# Mutating a nanobody against a HEPN domain-containing protein

The target is a HEPN domain-containing protein from Flavobacteriaceae, possibly one domain of a longer chain. The binder is a nanobody (VHH) of 117 residues.

Target sequence: MARKYLSQAKKELGKKEAFYIALEKALHNFLKAKLNIETSDISKEKITSLLEDRNIDAATINEFMEVLDDCDFARYTPTTNVMMQQEFDKAKQVITKIDKQL

Starting nanobody: QVQLQESGGGLVQAGGSLRLSCKASGITDSIEPMTWYRQAPGKERELVALILRGGIIRTVDSVKGRFTISRDNVQNTVYLEMNNLKPEDTAVYYCNAFDELTEDFYWGQGTQVTVSS

Co-folded model of the target and the binder:
Amino acid sequence: MARKYLSQAKKELGKKEAFYIALEKALHNFLKAKLNIETSDISKEKITSLLEDRNIDAATINEFMEVLDDCDFARYTPTTNVMMQQEFDKAKQVITKIDKQL
Amino acid sequence: QVQLQESGGGLVQAGGSLRLSCKASGITDSIEPMTWYRQAPGKERELVALILRGGIIRTVDSVKGRFTISRDNVQNTVYLEMNNLKPEDTAVYYCNAFDELTEDFYWGQGTQVTVSS
Repeated sequence: MARKYLSQAKKELGKKEAFYIALEKALHNFLKAKLNIETSDISKEKITSLLEDRNIDAATINEFMEVLDDCDFARYTPTTNVMMQQEFDKAKQVITKIDKQL
Repeated sequence: QVQLQESGGGLVQAGGSLRLSCKASGITDSIEPMTWYRQAPGKERELVALILRGGIIRTVDSVKGRFTISRDNVQNTVYLEMNNLKPEDTAVYYCNAFDELTEDFYWGQGTQVTVSS
């Protein structure tokens, strides 16, 4: 399940800019597919509210929102290949948790 | 050349407050953002808060509501106002600047914050 959404981000591992662009897109595509919504121009506050309405637990929502924040500010953060791999694994785990709770 | 000097660290009791300052020199138009990091003993350096020229900020969840980043454009100084300090906030706090043009990161030497229980 998570592999379907994260395939492009996995391909871009090691290429910081491309990886985080692909990762952010994967998270938005996951939300669009699972919540049947449009995610363009959607605020993080609105994403949080939508996940809360679906009874996703607060810790899982916070993990998801942290990955989105990491994507937004990736350009400004010193980042290693190990850190990108850890982020990818975190994203895979969090979207799996959300999917199980939906 | 960008140079960063942190100040304002010290020893404080839990529940207390400190205000860290980062004076910057050599700042050019390509420097964006300015960021506070911290490193506790035996742990990796972690982001605390960042600020862009336009005033957009990011503050990590573990300190949200307790720490506030701000900047003084006249003095070229970035501040970290730390309230309701906890022993787990004990760390060396580092100021960081990113040059968008060269993609280089510049670091200060750090200031120690110690929070006693």

The site on the target includes the helical residues K16, N62, E66, D69, D70, F73 and Q86, and the loop residues R75, Y76, T77 and P78. Both chains are numbered sequentially, with no antibody numbering scheme.

Every structure and outcome here is computed rather than measured. Each step mutates the best nanobody so far, called the incumbent, and compares the variant with it. The first incumbent is the starting nanobody, which has no reliable predicted position on the target.

## Step 1: E103Y

Applied to CDR3, E103Y is predicted to be detrimental to binding. It trades a negative charge for an aromatic ring, but neither version docks convincingly, so contacts cannot explain the decline. E103 stays.

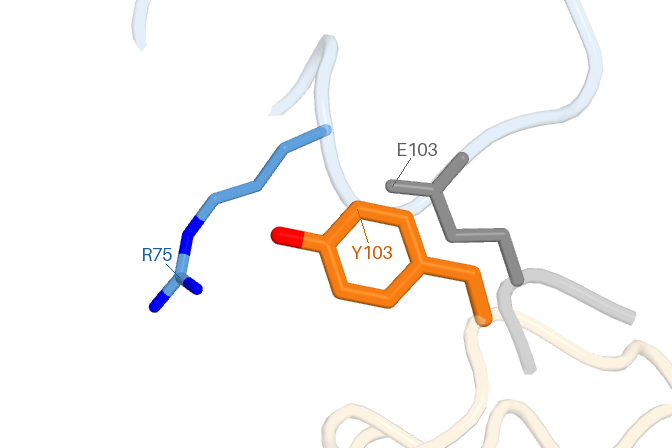
E103Y near the target's R75, with the old side chain in gray, the new one in orange and target residues in blue. Throughout, dashed lines are the polar contacts of just the one model drawn; the text goes by what most predictions agree on, which may be fewer bonds.

## Step 2: R58Y and E100D

For R58Y in CDR2 with E100D in CDR3, the computed verdict is unfavorable. One mutation removes a positive charge and the other shortens an acid. With no dependable pose before or after, the cause is unclear, and neither can be blamed alone. Both are dropped.

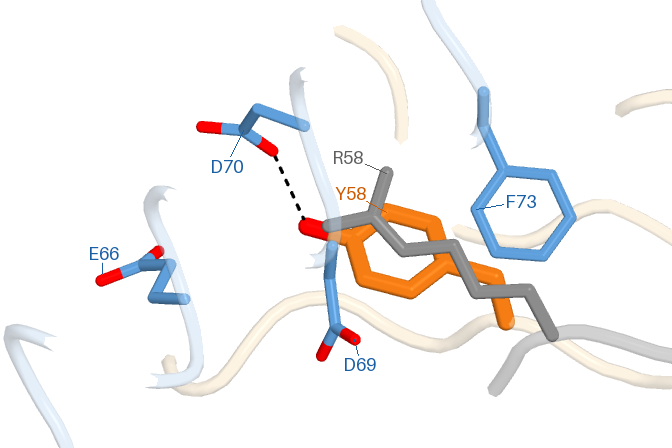
R58Y with the target's E66, D69, D70 and F73.

## Step 3: L52V

With L52V in CDR2, the nanobody is predicted to bind more strongly than the incumbent. Valine is shorter than leucine and makes no consistent target contact itself, so its benefit may be indirect, perhaps by giving its neighbors room to settle.

An interface can now be read. The nanobody's R58 and I57 meet the target's helical residues, while P33, F98 and E100 meet its loop. The L52V variant becomes the incumbent.

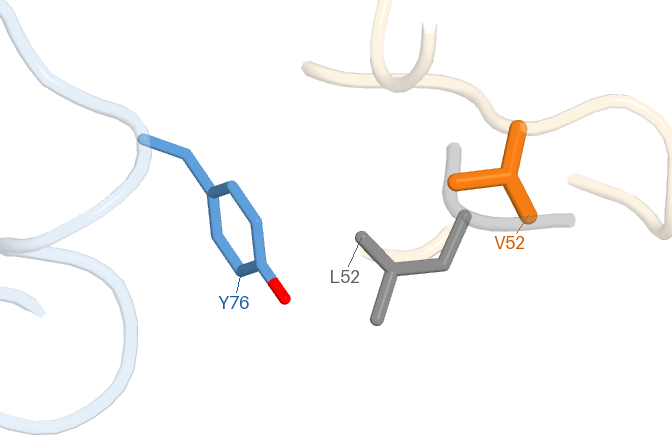
L52V with the target's Y76.

## Step 4: G54D

The predicted grip of the G54D variant is looser than before. G54, in CDR2, has no lasting contact with the target, yet the pose becomes uncertain without it, so no lost contact accounts for the result. Glycine permits backbone angles that other residues resist, which this loop may need. G54 stays.

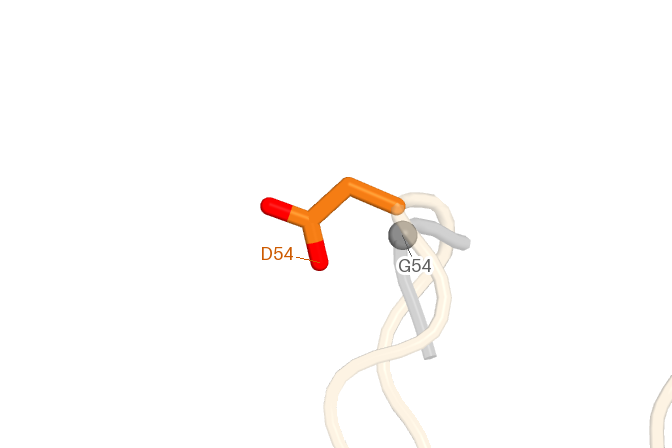
G54D, laid onto the earlier design's pose, with no target residue close enough to be drawn.

## Step 5: R58K

In CDR2, R58K sharply reduces predicted binding. R58 lies against the target's D69, D70 and F73 and forms a salt bridge with D70, whereas the lysine variant cannot be placed reliably.

Lysine keeps the positive charge, so charge alone seems insufficient. Arginine's flat guanidinium group can offer two hydrogen bonds to a carboxylate and also rest against an aromatic ring. R58 stays.

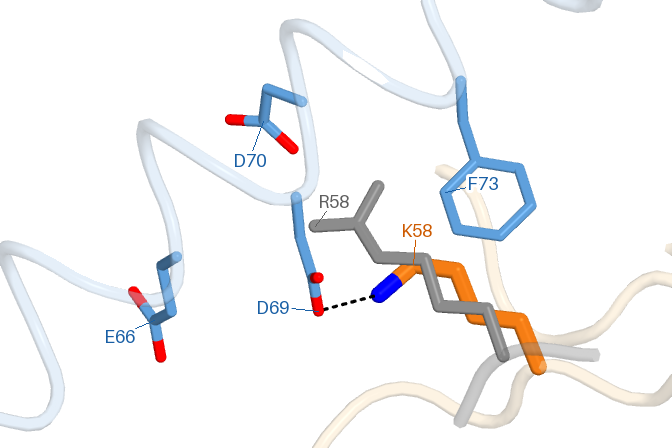
R58K with the target's E66, D69, D70 and F73.

## Step 6: E32D and F98G

Set against the incumbent, E32D in CDR1 with F98G in CDR3 computes as worse. E32 only grazes the target's Y76, while F98 rests on both R75 and Y76. The variant has no trustworthy pose. Losing the whole phenyl ring is a plausible cause, but the pairing leaves that unproven. Neither mutation is kept.

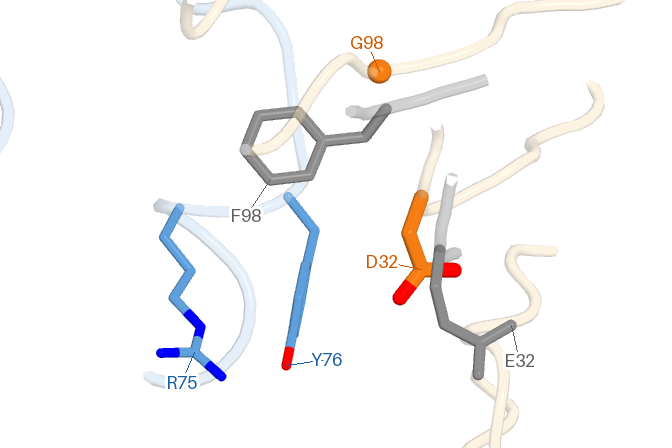
E32D and F98G with the target's R75 and Y76.

## Step 7: E32V and E100Y

Applied together, E32V and E100Y are predicted to be highly detrimental. Besides E32's light contact with the target's Y76, the incumbent has a salt bridge and a backbone hydrogen bond between E100 and the target's R75. Tyrosine cannot supply that negative charge, which may be why the docking becomes uncertain, though E32V could contribute. Both glutamates stay.

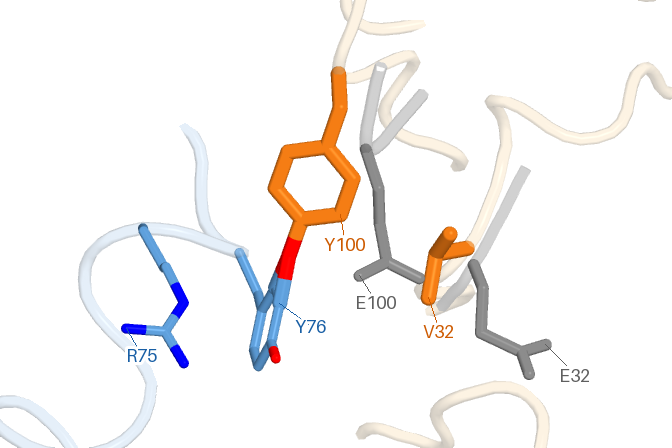
E32V and E100Y with the target's R75 and Y76.

## Step 8: I57V

For I57V in CDR2, the computed verdict is strongly unfavorable. I57 sits against the target's F73, and removing a single methyl group leaves the nanobody without a clear pose. Valine may be too short to reach the ring, or to support this part of CDR2. The mutation is dropped.

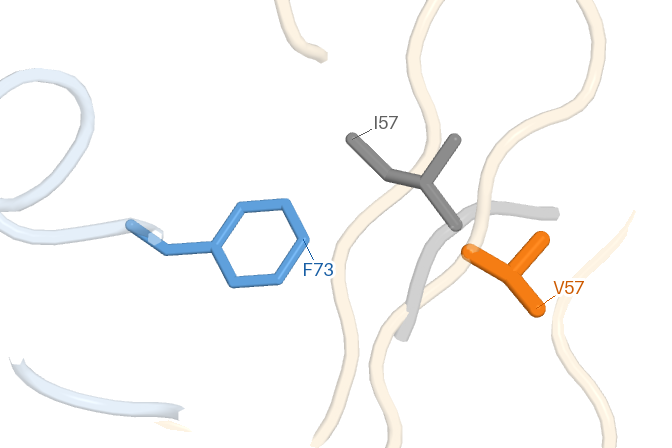
I57V with the target's F73.

## Step 9: P33R

With P33R in CDR1, the nanobody is expected to bind far more weakly than the incumbent. P33 presses its compact ring against the target's Y76, while the arginine variant finds no reliable placement. A long side chain probably crowds this spot, and it may bring positive charge near the target's R75. P33 stays.

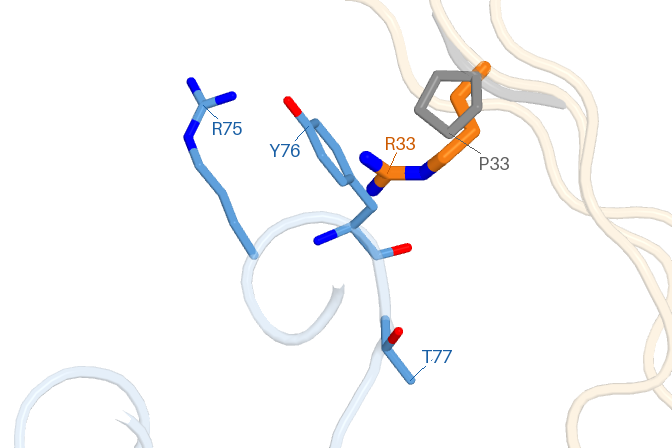
P33R, laid onto the earlier design's pose, with the target's R75, Y76 and T77.

## Step 10: L50D and I57V

With L50D and I57V, both in CDR2, the modelled grip is much looser than before. In the incumbent, L50 brushes the target's Y76 and I57 meets F73, but the variant's position is uncertain. A charge may be costly among these nonpolar contacts. However, I57V alone already causes a large drop, so little can be concluded about L50D. Neither is kept.

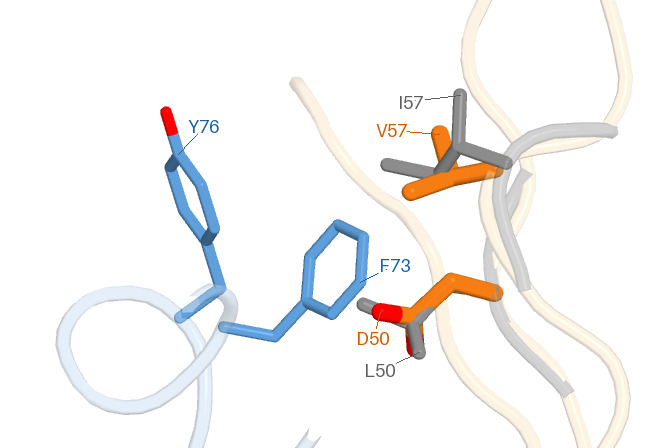
L50D and I57V, laid onto the earlier design's pose, with the target's F73 and Y76.

## Step 11: E32G and F98Q

In this nanobody, E32G with F98Q greatly reduces predicted binding, and no convincing pose remains. Glycine removes the side chain that skims the target's Y76, and glutamine puts a flexible polar group where a ring lay on R75 and Y76. As in step 6, the two effects cannot be separated. The incumbent stands.

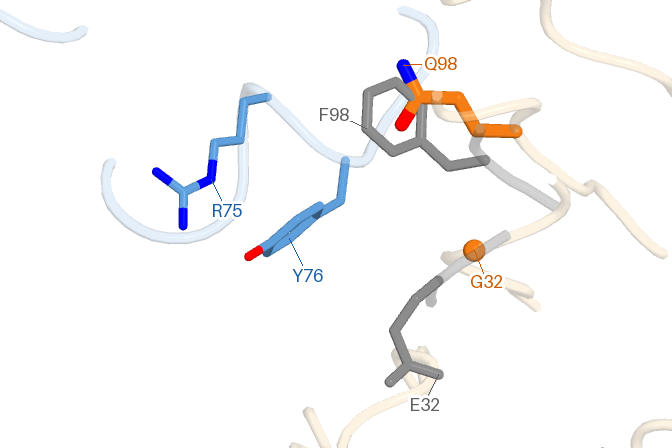
E32G and F98Q with the target's R75 and Y76.

## Step 12: R58T

Compared with the incumbent, R58T computes as far worse, with no dependable docking. Threonine is short and neutral. It cannot form a salt bridge with the target's D70 and is unlikely to span D69 and F73 as arginine does. R58 stays.

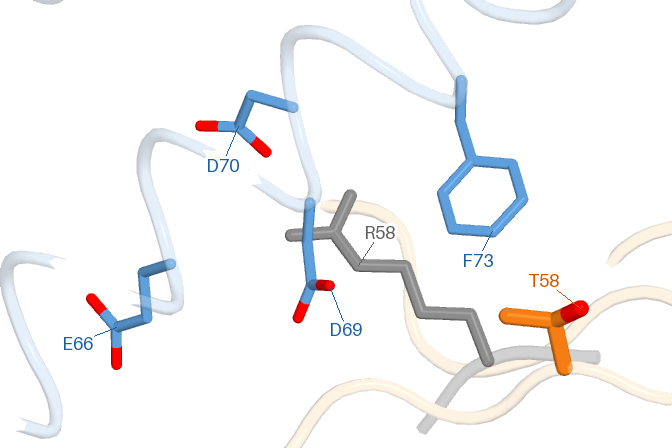
R58T with the target's E66, D69, D70 and F73.

## Step 13: R58H

Applied to the same position, R58H is predicted to be very damaging to binding, and the pose is again uncertain. Histidine is flat, but shorter than arginine and mostly uncharged at neutral pH. Together, the lysine, threonine and histidine variants suggest that the target's D69, D70 and F73 call for reach, charge and a flat tip in one side chain. R58 stays.

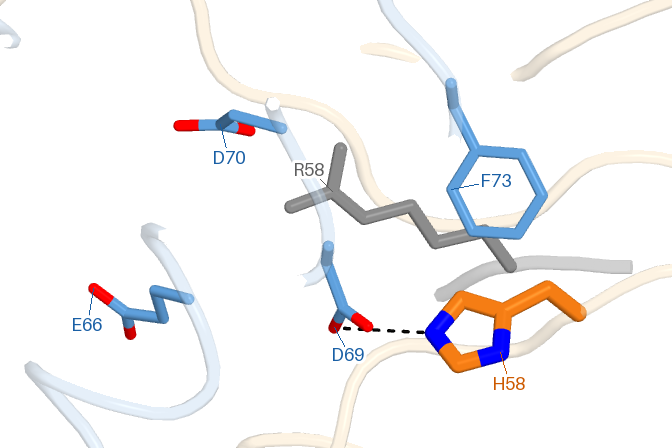
R58H with the target's E66, D69, D70 and F73.

## Step 14: I57L and E100D

For I57L with E100D, the computed verdict is favorable. L57 still meets the target's F73 and, unlike valine, keeps isoleucine's size. D100 preserves both the salt bridge and the backbone hydrogen bond with the target's R75. The nanobody's E103 also comes to rest against R75.

The shorter acid may draw CDR3 closer, but this step cannot divide the credit. E100D was also part of the weaker variant in step 2, where it came with R58Y and without L52V. Both mutations enter the incumbent.

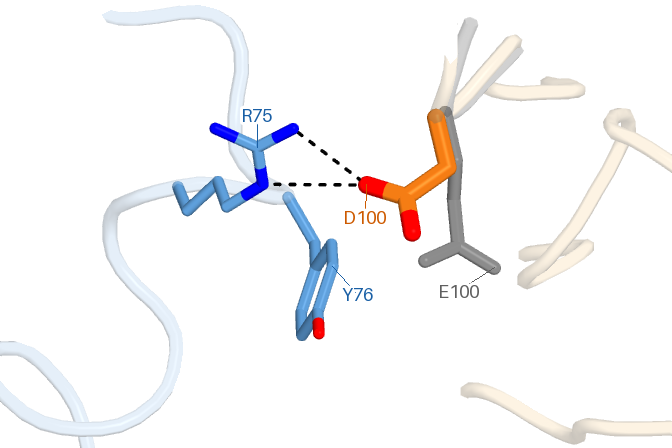
E100D with the target's R75 and Y76.

## Step 15: F98V

With F98V in CDR3, the nanobody is predicted to bind much more weakly than the incumbent. F98 lies on the target's R75 and Y76, and valine leaves the complex without a reliable pose.

This mutation isolates position 98, which steps 6 and 11 did not. Valine is hydrophobic too, so the position seems to need a broad aromatic face, suited to both arginine and tyrosine. F98 stays.

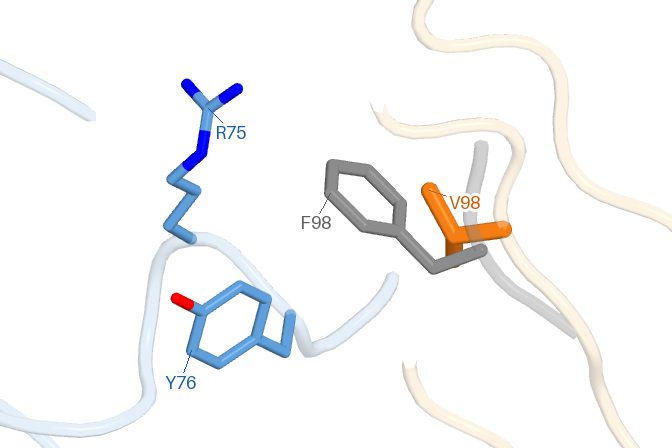
F98V, laid onto the earlier design's pose, with the target's R75 and Y76.

## Step 16: P33A

The predicted grip of the P33A variant is tighter than before. Alanine keeps proline's contact with the target's Y76, and nearby contacts shift. The nanobody's E32 now rests on Y76, and V52 reaches both F73 and Y76. In exchange, L57 leaves F73 and E103 loses its close packing against R75.

A smaller residue may let CDR1 and CDR2 close around the two aromatic rings, which also fits the large drop with arginine in step 9. P33A enters the incumbent.

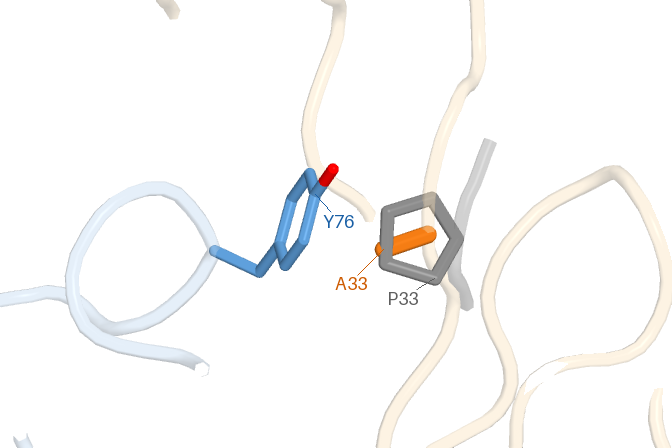
P33A with the target's Y76.

## Step 17: D100E

In this nanobody, D100E reduces predicted binding. Glutamate keeps the salt bridge with the target's R75 but loses the backbone hydrogen bond. The nanobody's E103 also loses the salt bridge it makes with R75 in the incumbent, and a new contact between its N96 and the target's P78 does not compensate.

This reversal isolates position 100. In the present setting, aspartate's shorter reach appears to let both acids engage R75. D100 stays.

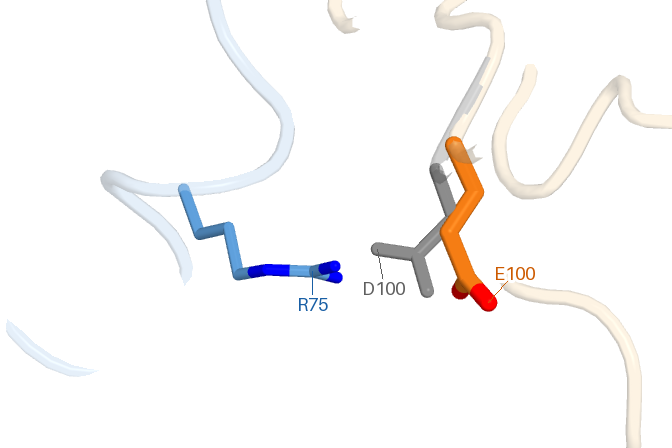
D100E with the target's R75.

## The resulting design

The best design is the incumbent from step 16, carrying P33A, L52V, I57L and E100D. Its predicted binding is far better than that of the starting nanobody, though the modelled interface is only moderately confident.

Final nanobody: QVQLQESGGGLVQAGGSLRLSCKASGITDSIEAMTWYRQAPGKERELVALIVRGGILRTVDSVKGRFTISRDNVQNTVYLEMNNLKPEDTAVYYCNAFDDLTEDFYWGQGTQVTVSS

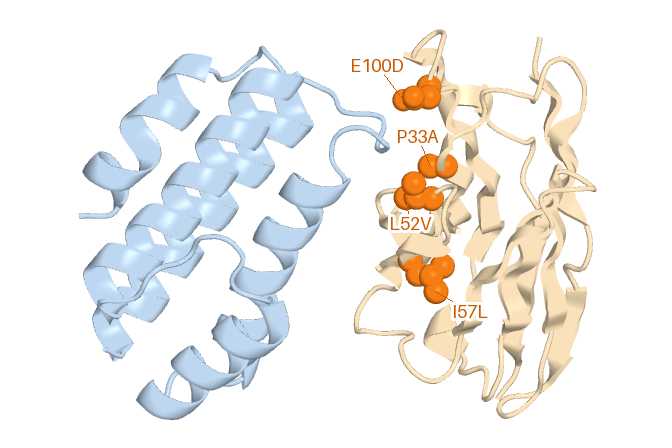
The whole final complex, with the target in pale blue, the nanobody in pale orange and the side chains that differ from the start as orange spheres.

## What the target wants from a binder

The predictions favor complementary charges at two points. The target's D70 pairs with the nanobody's R58, which also covers D69 and F73. The target's R75 pairs with D100 and E103, with aspartate preferred over glutamate at 100 in the final setting.

Around the target's aromatic rings, the predictions favor closely fitted, mostly nonpolar side chains. The nanobody's F98 lays a ring on R75 and Y76, while the small A33 and V52 join E32 against Y76. L50, V52 and I56 cover the target's F73. F105 meets the target's Y76, T77 and P78, and the framework residue W107 meets P78, although I56, F105 and W107 are never mutated here.

The predictions argue against replacing R58, even with lysine, and against removing the ring at 98. They also disfavor arginine at 33, aspartate at 54, valine at 57 and, on the weaker evidence of a paired mutation, the loss of the acid at 100. Every mutation retained is a modest change of size or shape that leaves the charges intact.